Engineer: This site on a bacterial ABM domain-containing protein mixes hydrophobic side chains, which favor burial, with polar and charged ones, which need partners when they lose water. How does a nanobody satisfy both?

The target: MSNAGDRCIVVAFISPREGAFDQVKEILESVIPDVHEEPGCEFYALHEDTTGRLVFIEAWDSRELWINHTGLSAVATINERTTGLLATEPDVIEMYGLPVGGEKGVVPQTT

The starting nanobody: QVQLVESGGGLVQPGRSLRLSCAASGYSLAFSNVAWYRQAPGKQRELVASITFNGYTNYADSVKGRFTISRDNGKNTVYLQMNSLKPEDTAVYYCNVQRQDYWGQGTQVTVSS

In silico complex, binder last:
Amino acid sequence: MSNAGDRCIVVAFISPREGAFDQVKEILESVIPDVHEEPGCEFYALHEDTTGRLVFIEAWDSRELWINHTGLSAVATINERTTGLLATEPDVIEMYGLPVGGEKGVVPQTT
Amino acid sequence: QVQLVESGGGLVQPGRSLRLSCAASGYSLAFSNVAWYRQAPGKQRELVASITFNGYTNYADSVKGRFTISRDNGKNTVYLQMNSLKPEDTAVYYCNVQRQDYWGQGTQVTVSS
């Protein structure tokens, strides 16, 4: 089945400029509670990778709801407040599951 | 399926204004740098204006002070407000999402008396 009504999984890589890691982290953390209340947000989870990037791993009920999220205040706040603090534009990848092997082959649902 | 659709072009007299829109479907513009290019007959496509994902703008010298690029992420749309149009602004105007290299089909702007 195509992904038209399927969950939208997102990985967003955010690369702070040298010296700006803590500032960017605090900005991203500040919006998380609001994003958790947005329609269709299954999870929105901030990570640090081993190279100094901040990474969101996200799940949304549908692509439409994820696109809606990108036009809401949390994304606007991130884009505005990280001005001058990023080494590159964010790398945002939307993904759709290709399940194999039952529970271990899918991103878990949260309730 | 990703589509960029430009609109707002037309035939206008010199000194008048037009507002171009670039609406995206199937792709969010919120994290992308977006640019307007134009191409007049027999000329190379040239950068007119660009806006970064976080709102920084750049303009070609020939349009600075007359054109304004803006974005409305809530409508998934980027605009080019073109004031004080001149015959040399006549071209097909294209919207471009830079990193992904998505292009619209273009909208014709013709400035003549």
């Amino acid at each position: 089945m195509s992904n038209a009504g399927d969950r939208c999984i997102v990985v967003a890589f955010i690369s702070p400029r040298e010296g700006a890691f803590d500032q960017v982290k605090e900005i991203l953390e500040s919006v998380i509670p609001d994003v958790h209340e947005e329609p269709g947000c299954e999870f929105y989870a901030l990570h640090e990778d081993t190279t100094g990037r901040l990474v969101f791993i996200e799940a949304w009920d549908s692509r439409e709801l994820w696109i809606n999220h990108t036009g809401l205040s949390a994304v606007a706040t991130i884009n505005e407040r990280t001005t001058g603090l990023l080494a590159t534009e964010p790398d945002v990848i939307e993904m759709y599951g290709l399940p194999v092997g039952g529970e271990k082959g899918v991103v878990p649902q949260t309730t | 399926q990703v589509q960029l659709v430009e609109s707002g072009g037309g035939l206008v007299q010199p000194g008048r204004s037009l507002r171009l829109s670039c609406a995206a479907s199937g792709y969010s513009l919120a994290f992308s740098n977006v640019a307007w290019y134009r191409q007049a007959p027999g000329k190379q496509r040239e950068l007119v204006a660009s806006i970064t994902f976080n709102g920084y703008t750049n303009y070609a010298d020939s349009v600075k002070g007359r054109f304004t690029i803006s974005r409305d992420n809530g409508k998934n749309t980027v605009y080019l407000q073109m004031n004080s149009l001149k015959p040399e602004d006549t071209a097909v105007y294209y919207c471009n999402v830079q990193r992904q290299d998505y292009w619209g089909q273009g909208t014709q702007v013709t400035v003549s008396s």

Analyst: Every structure and binding effect here is computed, not measured. Numbering runs sequentially along each chain, not by an antibody scheme. The binder's CDR1 sets Phe31 against target Thr70, Val75 and Val92, its CDR2 lies by target Asn79, and its CDR3 reaches target Glu89 and Asp91.

Engineer: Judge the Phe53Leu/Asn54Lys variant: does binding drop?

Analyst: Yes, predicted binding drops sharply. In CDR2, Phe53 rests on target Asn79, Leu86, Glu89 and Pro90, and Asn54 also touches Asn79. The variant has no reliable pose, and neither replacement can be blamed alone. The starting design remains the current lead.

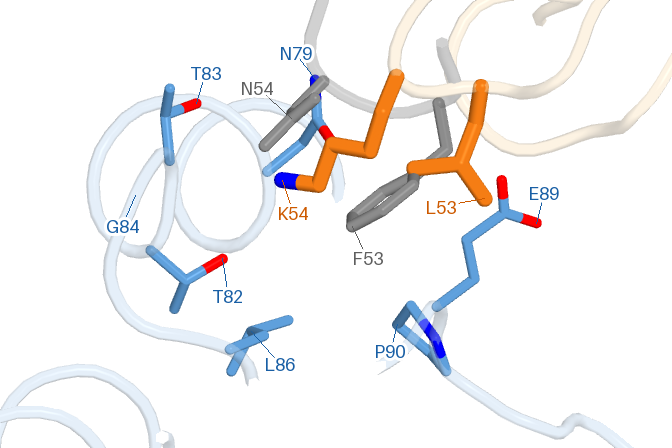
Phe53Leu/Asn54Lys near target Asn79, Leu86 and Pro90, with old side chains gray, new ones orange and target residues blue. Only one of the repeated predictions is pictured each time, with dashes for its possible hydrogen bonds; the text follows the consensus of the predictions, so the two can differ.

Engineer: Should Gly26Lys bind worse than the current lead?

Analyst: No, it is predicted to bind far better, and it becomes the lead. Gly26 in CDR1 only grazes target Arg63, and lysine only grazes Arg63 and Glu94, so direct contacts explain little. The backbones of binder Tyr27 and Asn73 gain hydrogen bonds to target Arg63 and Thr70 respectively, while Ala30 loses its bond to target Asn79. The loop may be sitting differently.

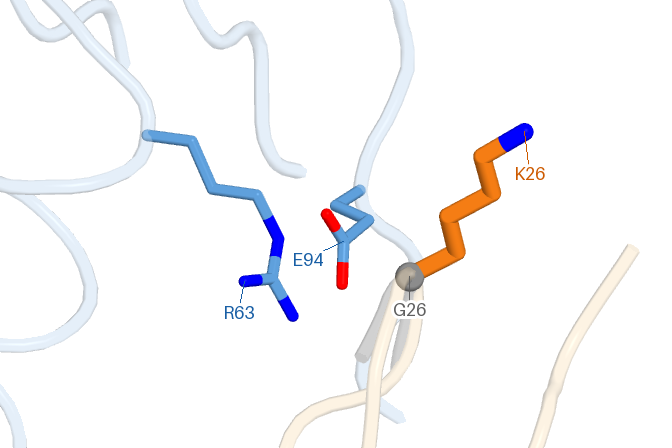
Gly26Lys near target Arg63 and Glu94, with the old binder laid onto the new pose.

Engineer: How would you describe the impact of Tyr27Thr/Phe31Trp?

Analyst: Strongly negative, by prediction. Tyr27 bonds through its backbone to target Arg63 and Glu94, and Phe31 covers the target's two valines. Tryptophan may be too bulky there, but two replacements and no dependable pose leave that open.

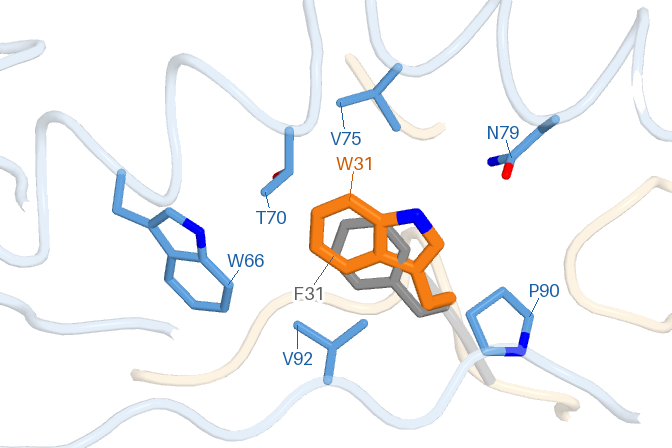
Phe31Trp near target Thr70, Val75 and Val92.

Engineer: Does binding drop with Phe53Leu alone?

Analyst: Yes, modelled binding falls steeply, and the binder cannot be placed with confidence. In this design, the ring's reach from target Asn79 to Leu86 and Pro90 seems hard to replace.

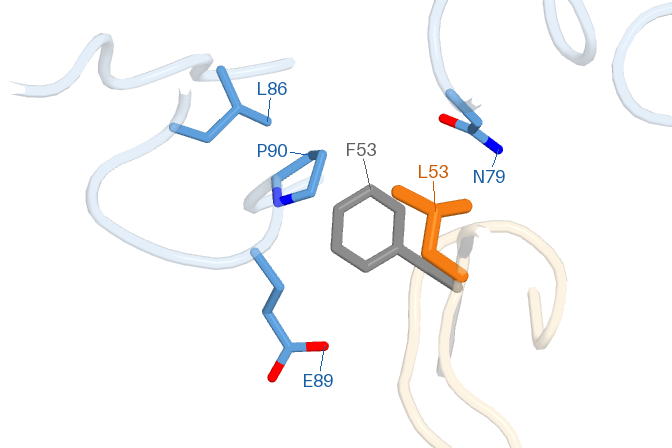
Phe53Leu laid onto the earlier pose, near target Asn79, Leu86, Glu89 and Pro90.

Engineer: Should Asn33Thr bind worse than the lead?

Analyst: No, better binding is expected, so Thr33 joins Lys26. This CDR1 position keeps its backbone hydrogen bond to target Glu89 and adds one from the side chain. A hydroxyl suits a carboxylate, which plausibly outweighs binder Arg99 no longer resting on that glutamate.

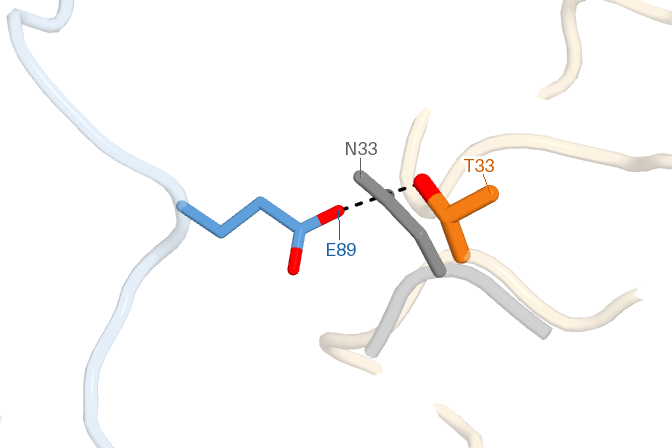
Asn33Thr beside target Glu89.

Engineer: What is the impact of Tyr27Asp/Ser28Met?

Analyst: A large predicted loss, with no trustworthy pose. In the lead, the Tyr27 backbone bonds to target Arg63, and Ser28 sits against target Trp66. The lost ring, new charge or longer methionine could each unsettle CDR1.

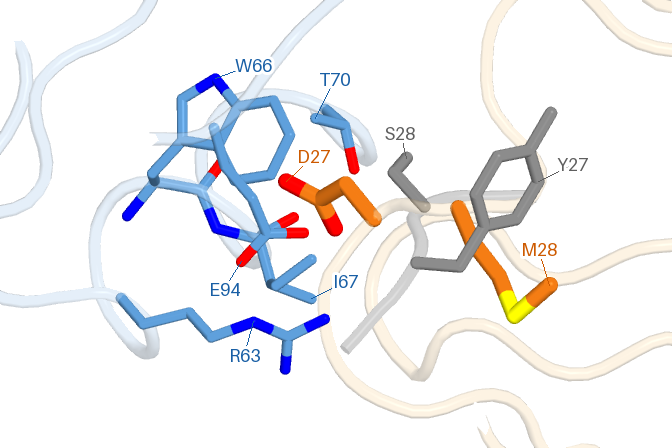
Tyr27Asp/Ser28Met laid onto the earlier pose, near target Arg63, Trp66 and Glu94.

Engineer: Judge Ala30Tyr: does binding drop?

Analyst: Yes, computed binding drops heavily. In the current lead, Ala30 tucks against target Thr70, and its backbone again bonds to target Asn79. Tyrosine gives no convincing pose, suggesting too little room for a ring.

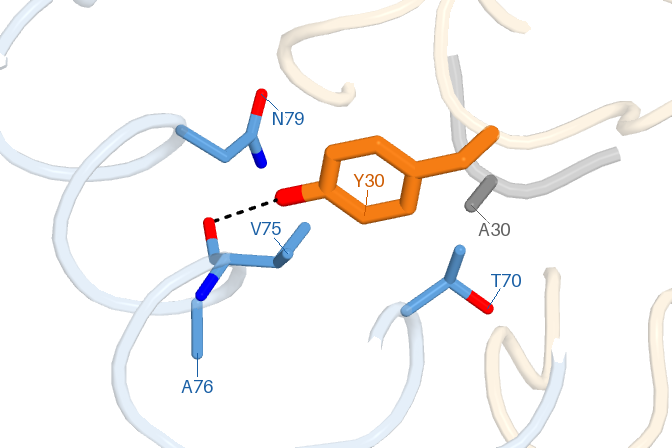
Ala30Tyr near target Thr70, Val75 and Asn79.

Engineer: Should Phe53Lys/Tyr56Arg bind worse than the lead?

Analyst: Yes, far worse in the prediction, with its placement uncertain. Phe53 spans target Asn79, Leu86, Glu89 and Pro90, and Tyr56 leans on target Thr83. Trading both rings for flexible cations may sacrifice too much packing.

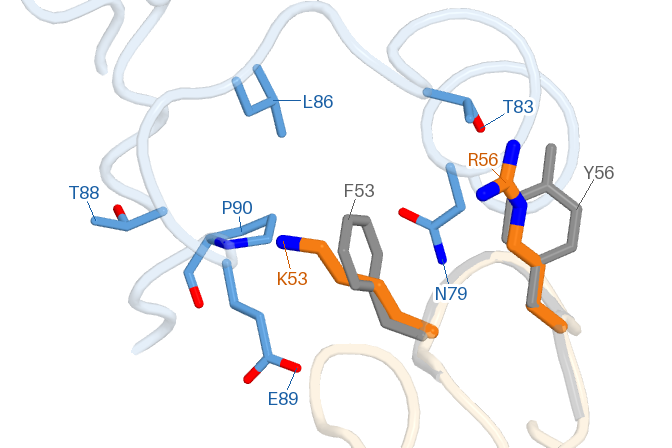
Phe53Lys/Tyr56Arg laid onto the earlier pose, near target Asn79, Thr83 and Glu89.

Engineer: How would you describe the effect of Phe31Glu?

Analyst: Severely negative, as modelled, and no reliable pose emerges. Phe31 covers target Thr70, Val75 and Val92, a largely nonpolar patch that probably cannot compensate a buried carboxylate for its lost water.

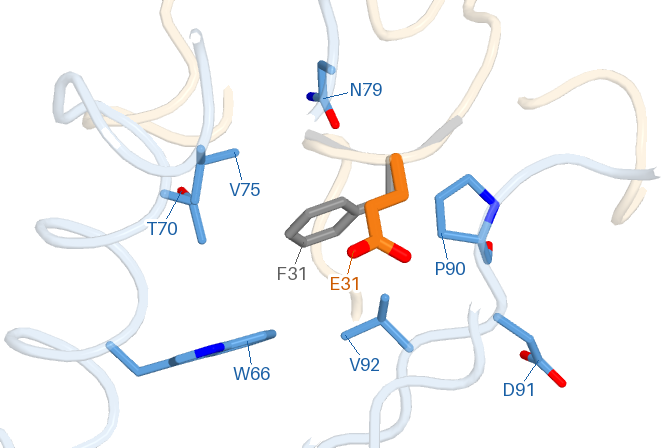
Phe31Glu laid onto the earlier pose, near target Thr70, Val75 and Val92.

Engineer: Does binding drop with Phe53Leu/Arg99Lys?

Analyst: No, predicted binding climbs, and both replacements are kept. Leu53 loses target Leu86 but retains the ring's other contacts. In CDR3, Arg99 has salt bridges to target Glu89 and Asp91 and a bond to the Pro90 backbone, whereas Lys99 hydrogen-bonds to target Thr88. Binder Tyr27 and Asn73 also lose contacts, so the contacts do not explain the gain. Leucine fares badly in the earlier design with Asn33 and Arg99, so its effect apparently depends on its neighbors.

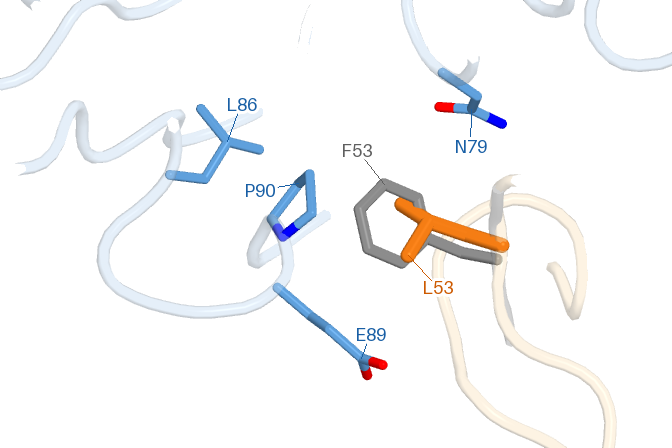
Phe53Leu near target Asn79, Leu86, Glu89 and Pro90.

Engineer: Should Lys26Gly/Ser28Val bind worse than this lead?

Analyst: Yes, it is expected to bind worse. Val28 keeps serine's contact with target Trp66 and adds Ile67, while position 26 hardly touches the target either way. Undoing the helpful Gly26Lys may be the cost, though valine could contribute.

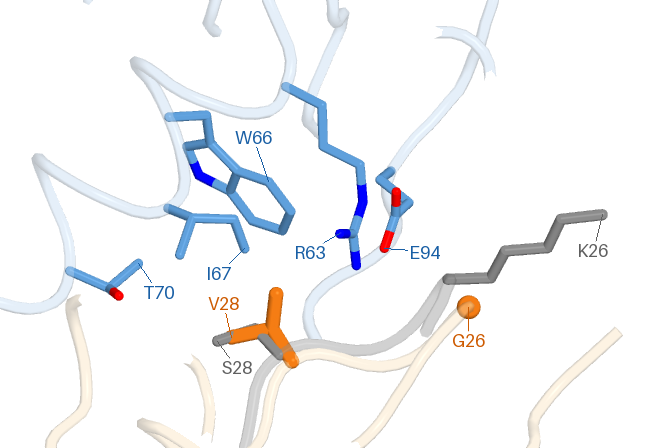
Lys26Gly/Ser28Val near target Arg63, Trp66, Ile67 and Glu94.

Engineer: What is the impact of Ala30Gly?

Analyst: Negative, by prediction. The backbone bond to target Asn79 survives, and binder Tyr27 regains its bond to target Arg63, but packing against target Thr70 disappears. Alanine's methyl probably fills a small space or steadies the loop.

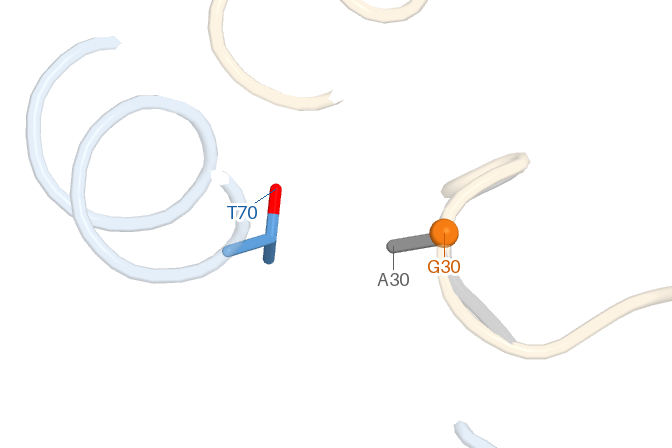
Ala30Gly beside target Thr70.

Engineer: Judge Leu53Asn/Asn54Asp: does binding drop?

Analyst: Yes, modelled binding plunges, leaving no dependable pose. Leu53 lies against target Asn79, Glu89 and Pro90, and Asn54 hydrogen-bonds to target Thr83. Losing nonpolar surface or adding negative charge near an acidic site could be responsible.

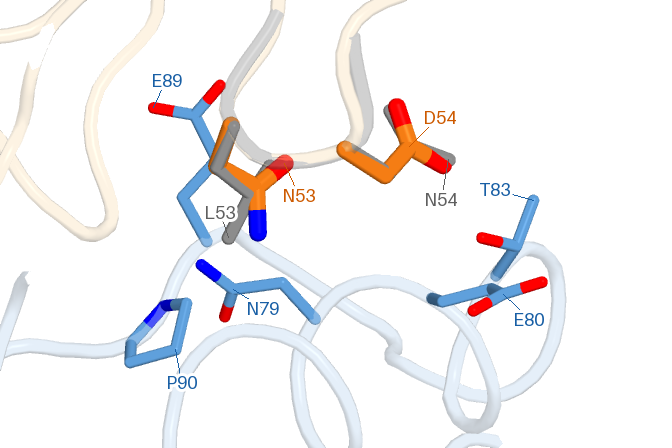
Leu53Asn/Asn54Asp laid onto the earlier pose, near target Asn79, Glu80, Thr83 and Glu89.

Engineer: Should Ser28Gly/Leu53Arg bind worse than the lead?

Analyst: No, it is predicted to bind better, and both replacements carry forward. Arg53 still lies against target Asn79 and Pro90, and its side chain hydrogen-bonds to Asn79 and Thr82. Gly28 largely gives up target Trp66, while binder Phe31 gains target Pro90 and the Tyr27 backbone bonds to target Arg63. Arginine's nonpolar stem and polar tip seem suited here, but neither replacement is tested alone.

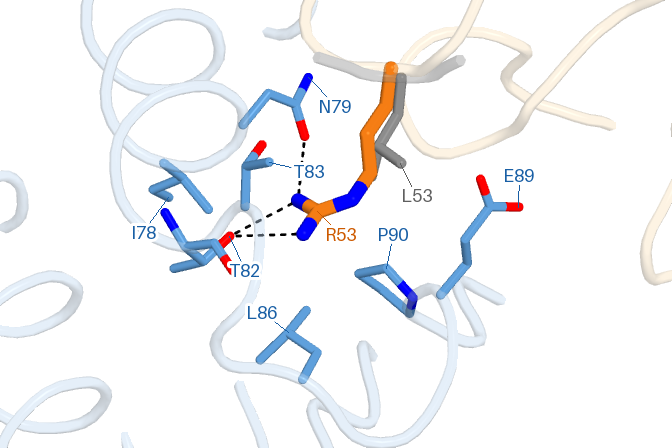
Leu53Arg near target Asn79, Thr82 and Pro90.

Engineer: How would you describe the impact of Phe31Ile?

Analyst: Strongly negative, as computed, with no secure placement. Phe31 now meets target Val75, Pro90 and Val92. Isoleucine is also hydrophobic, so the ring's size and flatness probably matter too.

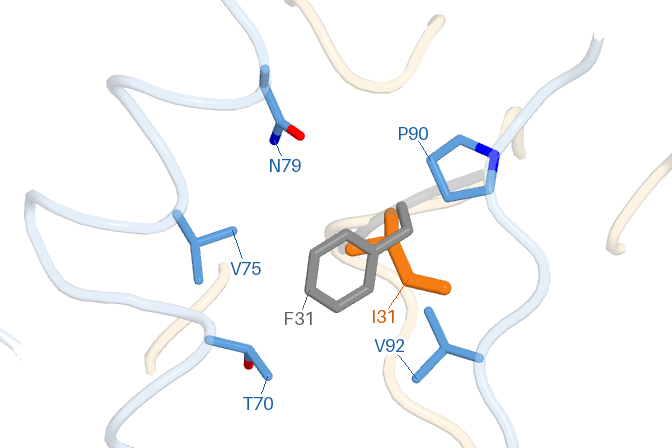
Phe31Ile near target Val75, Pro90 and Val92.

Engineer: Does binding drop with Ser32Arg?

Analyst: Yes, predicted binding drops sharply. Ser32 only brushes target Glu89, whereas arginine forms salt bridges with Glu89 and Asp91 and bonds to the Pro90 backbone. However, binder Lys99 loses its hydrogen bonds to target Thr88 and the Glu89 backbone. The two cations may compete for one acidic patch.

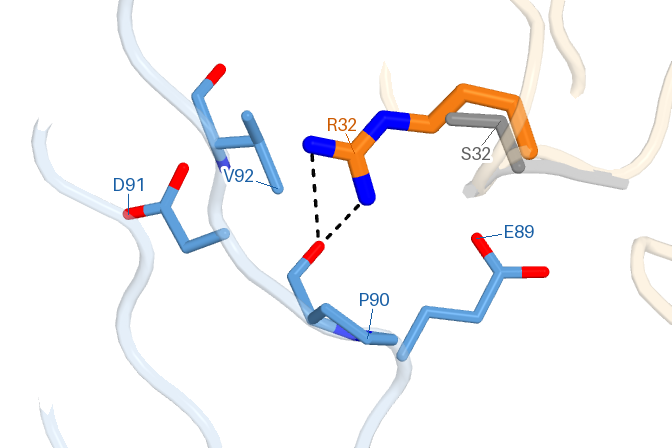
Ser32Arg near target Glu89, Pro90 and Asp91.

Engineer: Should Ala30Asn bind worse than the lead?

Analyst: Yes, far worse in the prediction. Asn30 keeps alanine's contacts and adds hydrogen bonds to target Thr70, and binder Ala24 gains a backbone bond to target Arg63. Yet binder Phe31 loses target Pro90, and framework Asn73 loses its backbone bond to Thr70. The larger side chain may push its neighbors out of place.

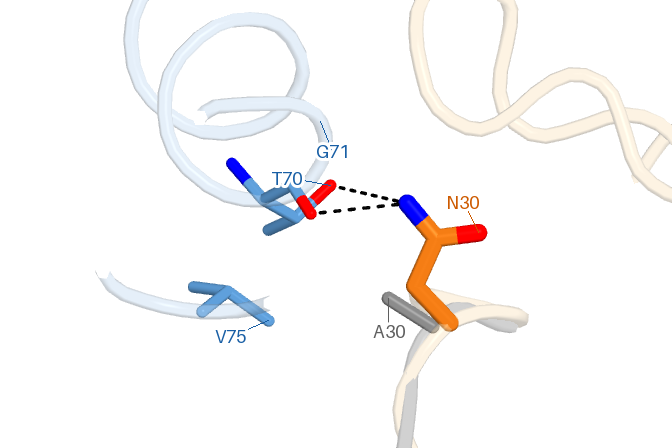
Ala30Asn near target Thr70, Gly71 and Val75.

Engineer: Which design comes out best?

Analyst: Gly26Lys/Ser28Gly/Asn33Thr/Phe53Arg/Arg99Lys, which has a confidently modelled interface and is predicted to bind far better than the start.

Its sequence: QVQLVESGGGLVQPGRSLRLSCAASKYGLAFSTVAWYRQAPGKQRELVASITRNGYTNYADSVKGRFTISRDNGKNTVYLQMNSLKPEDTAVYYCNVQKQDYWGQGTQVTVSS

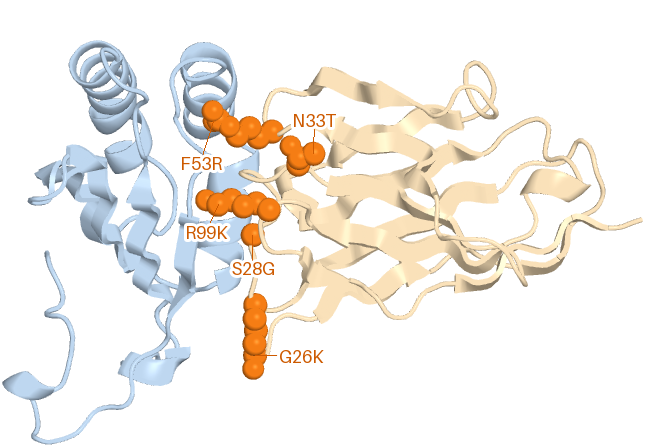
The final complex, with the target pale blue, the binder pale orange and side chains that differ from the start as orange spheres.

Engineer: What does this target want from a binder?

Analyst: In CDR1, the predictions favor Phe31 on target Val75, Pro90 and Val92, a small Ala30 against target Thr70, and a Thr33 hydroxyl for target Glu89. They also favor Lys26, despite its slight contact.

In CDR2, they favor a side chain at 53 that packs against target Asn79 and Pro90. Arginine, paired with Gly28, does best, beside Asn54 bonding to target Thr83. In CDR3, the best design's Lys99 engages target Thr88, Glu89 and Asp91.

They disfavor glutamate or isoleucine at binder position 31, enlarging or removing the methyl at 30, and arginine at 32 alongside Lys99. Extra hydrogen bonds and salt bridges do not ensure better predicted binding, especially when they displace existing contacts.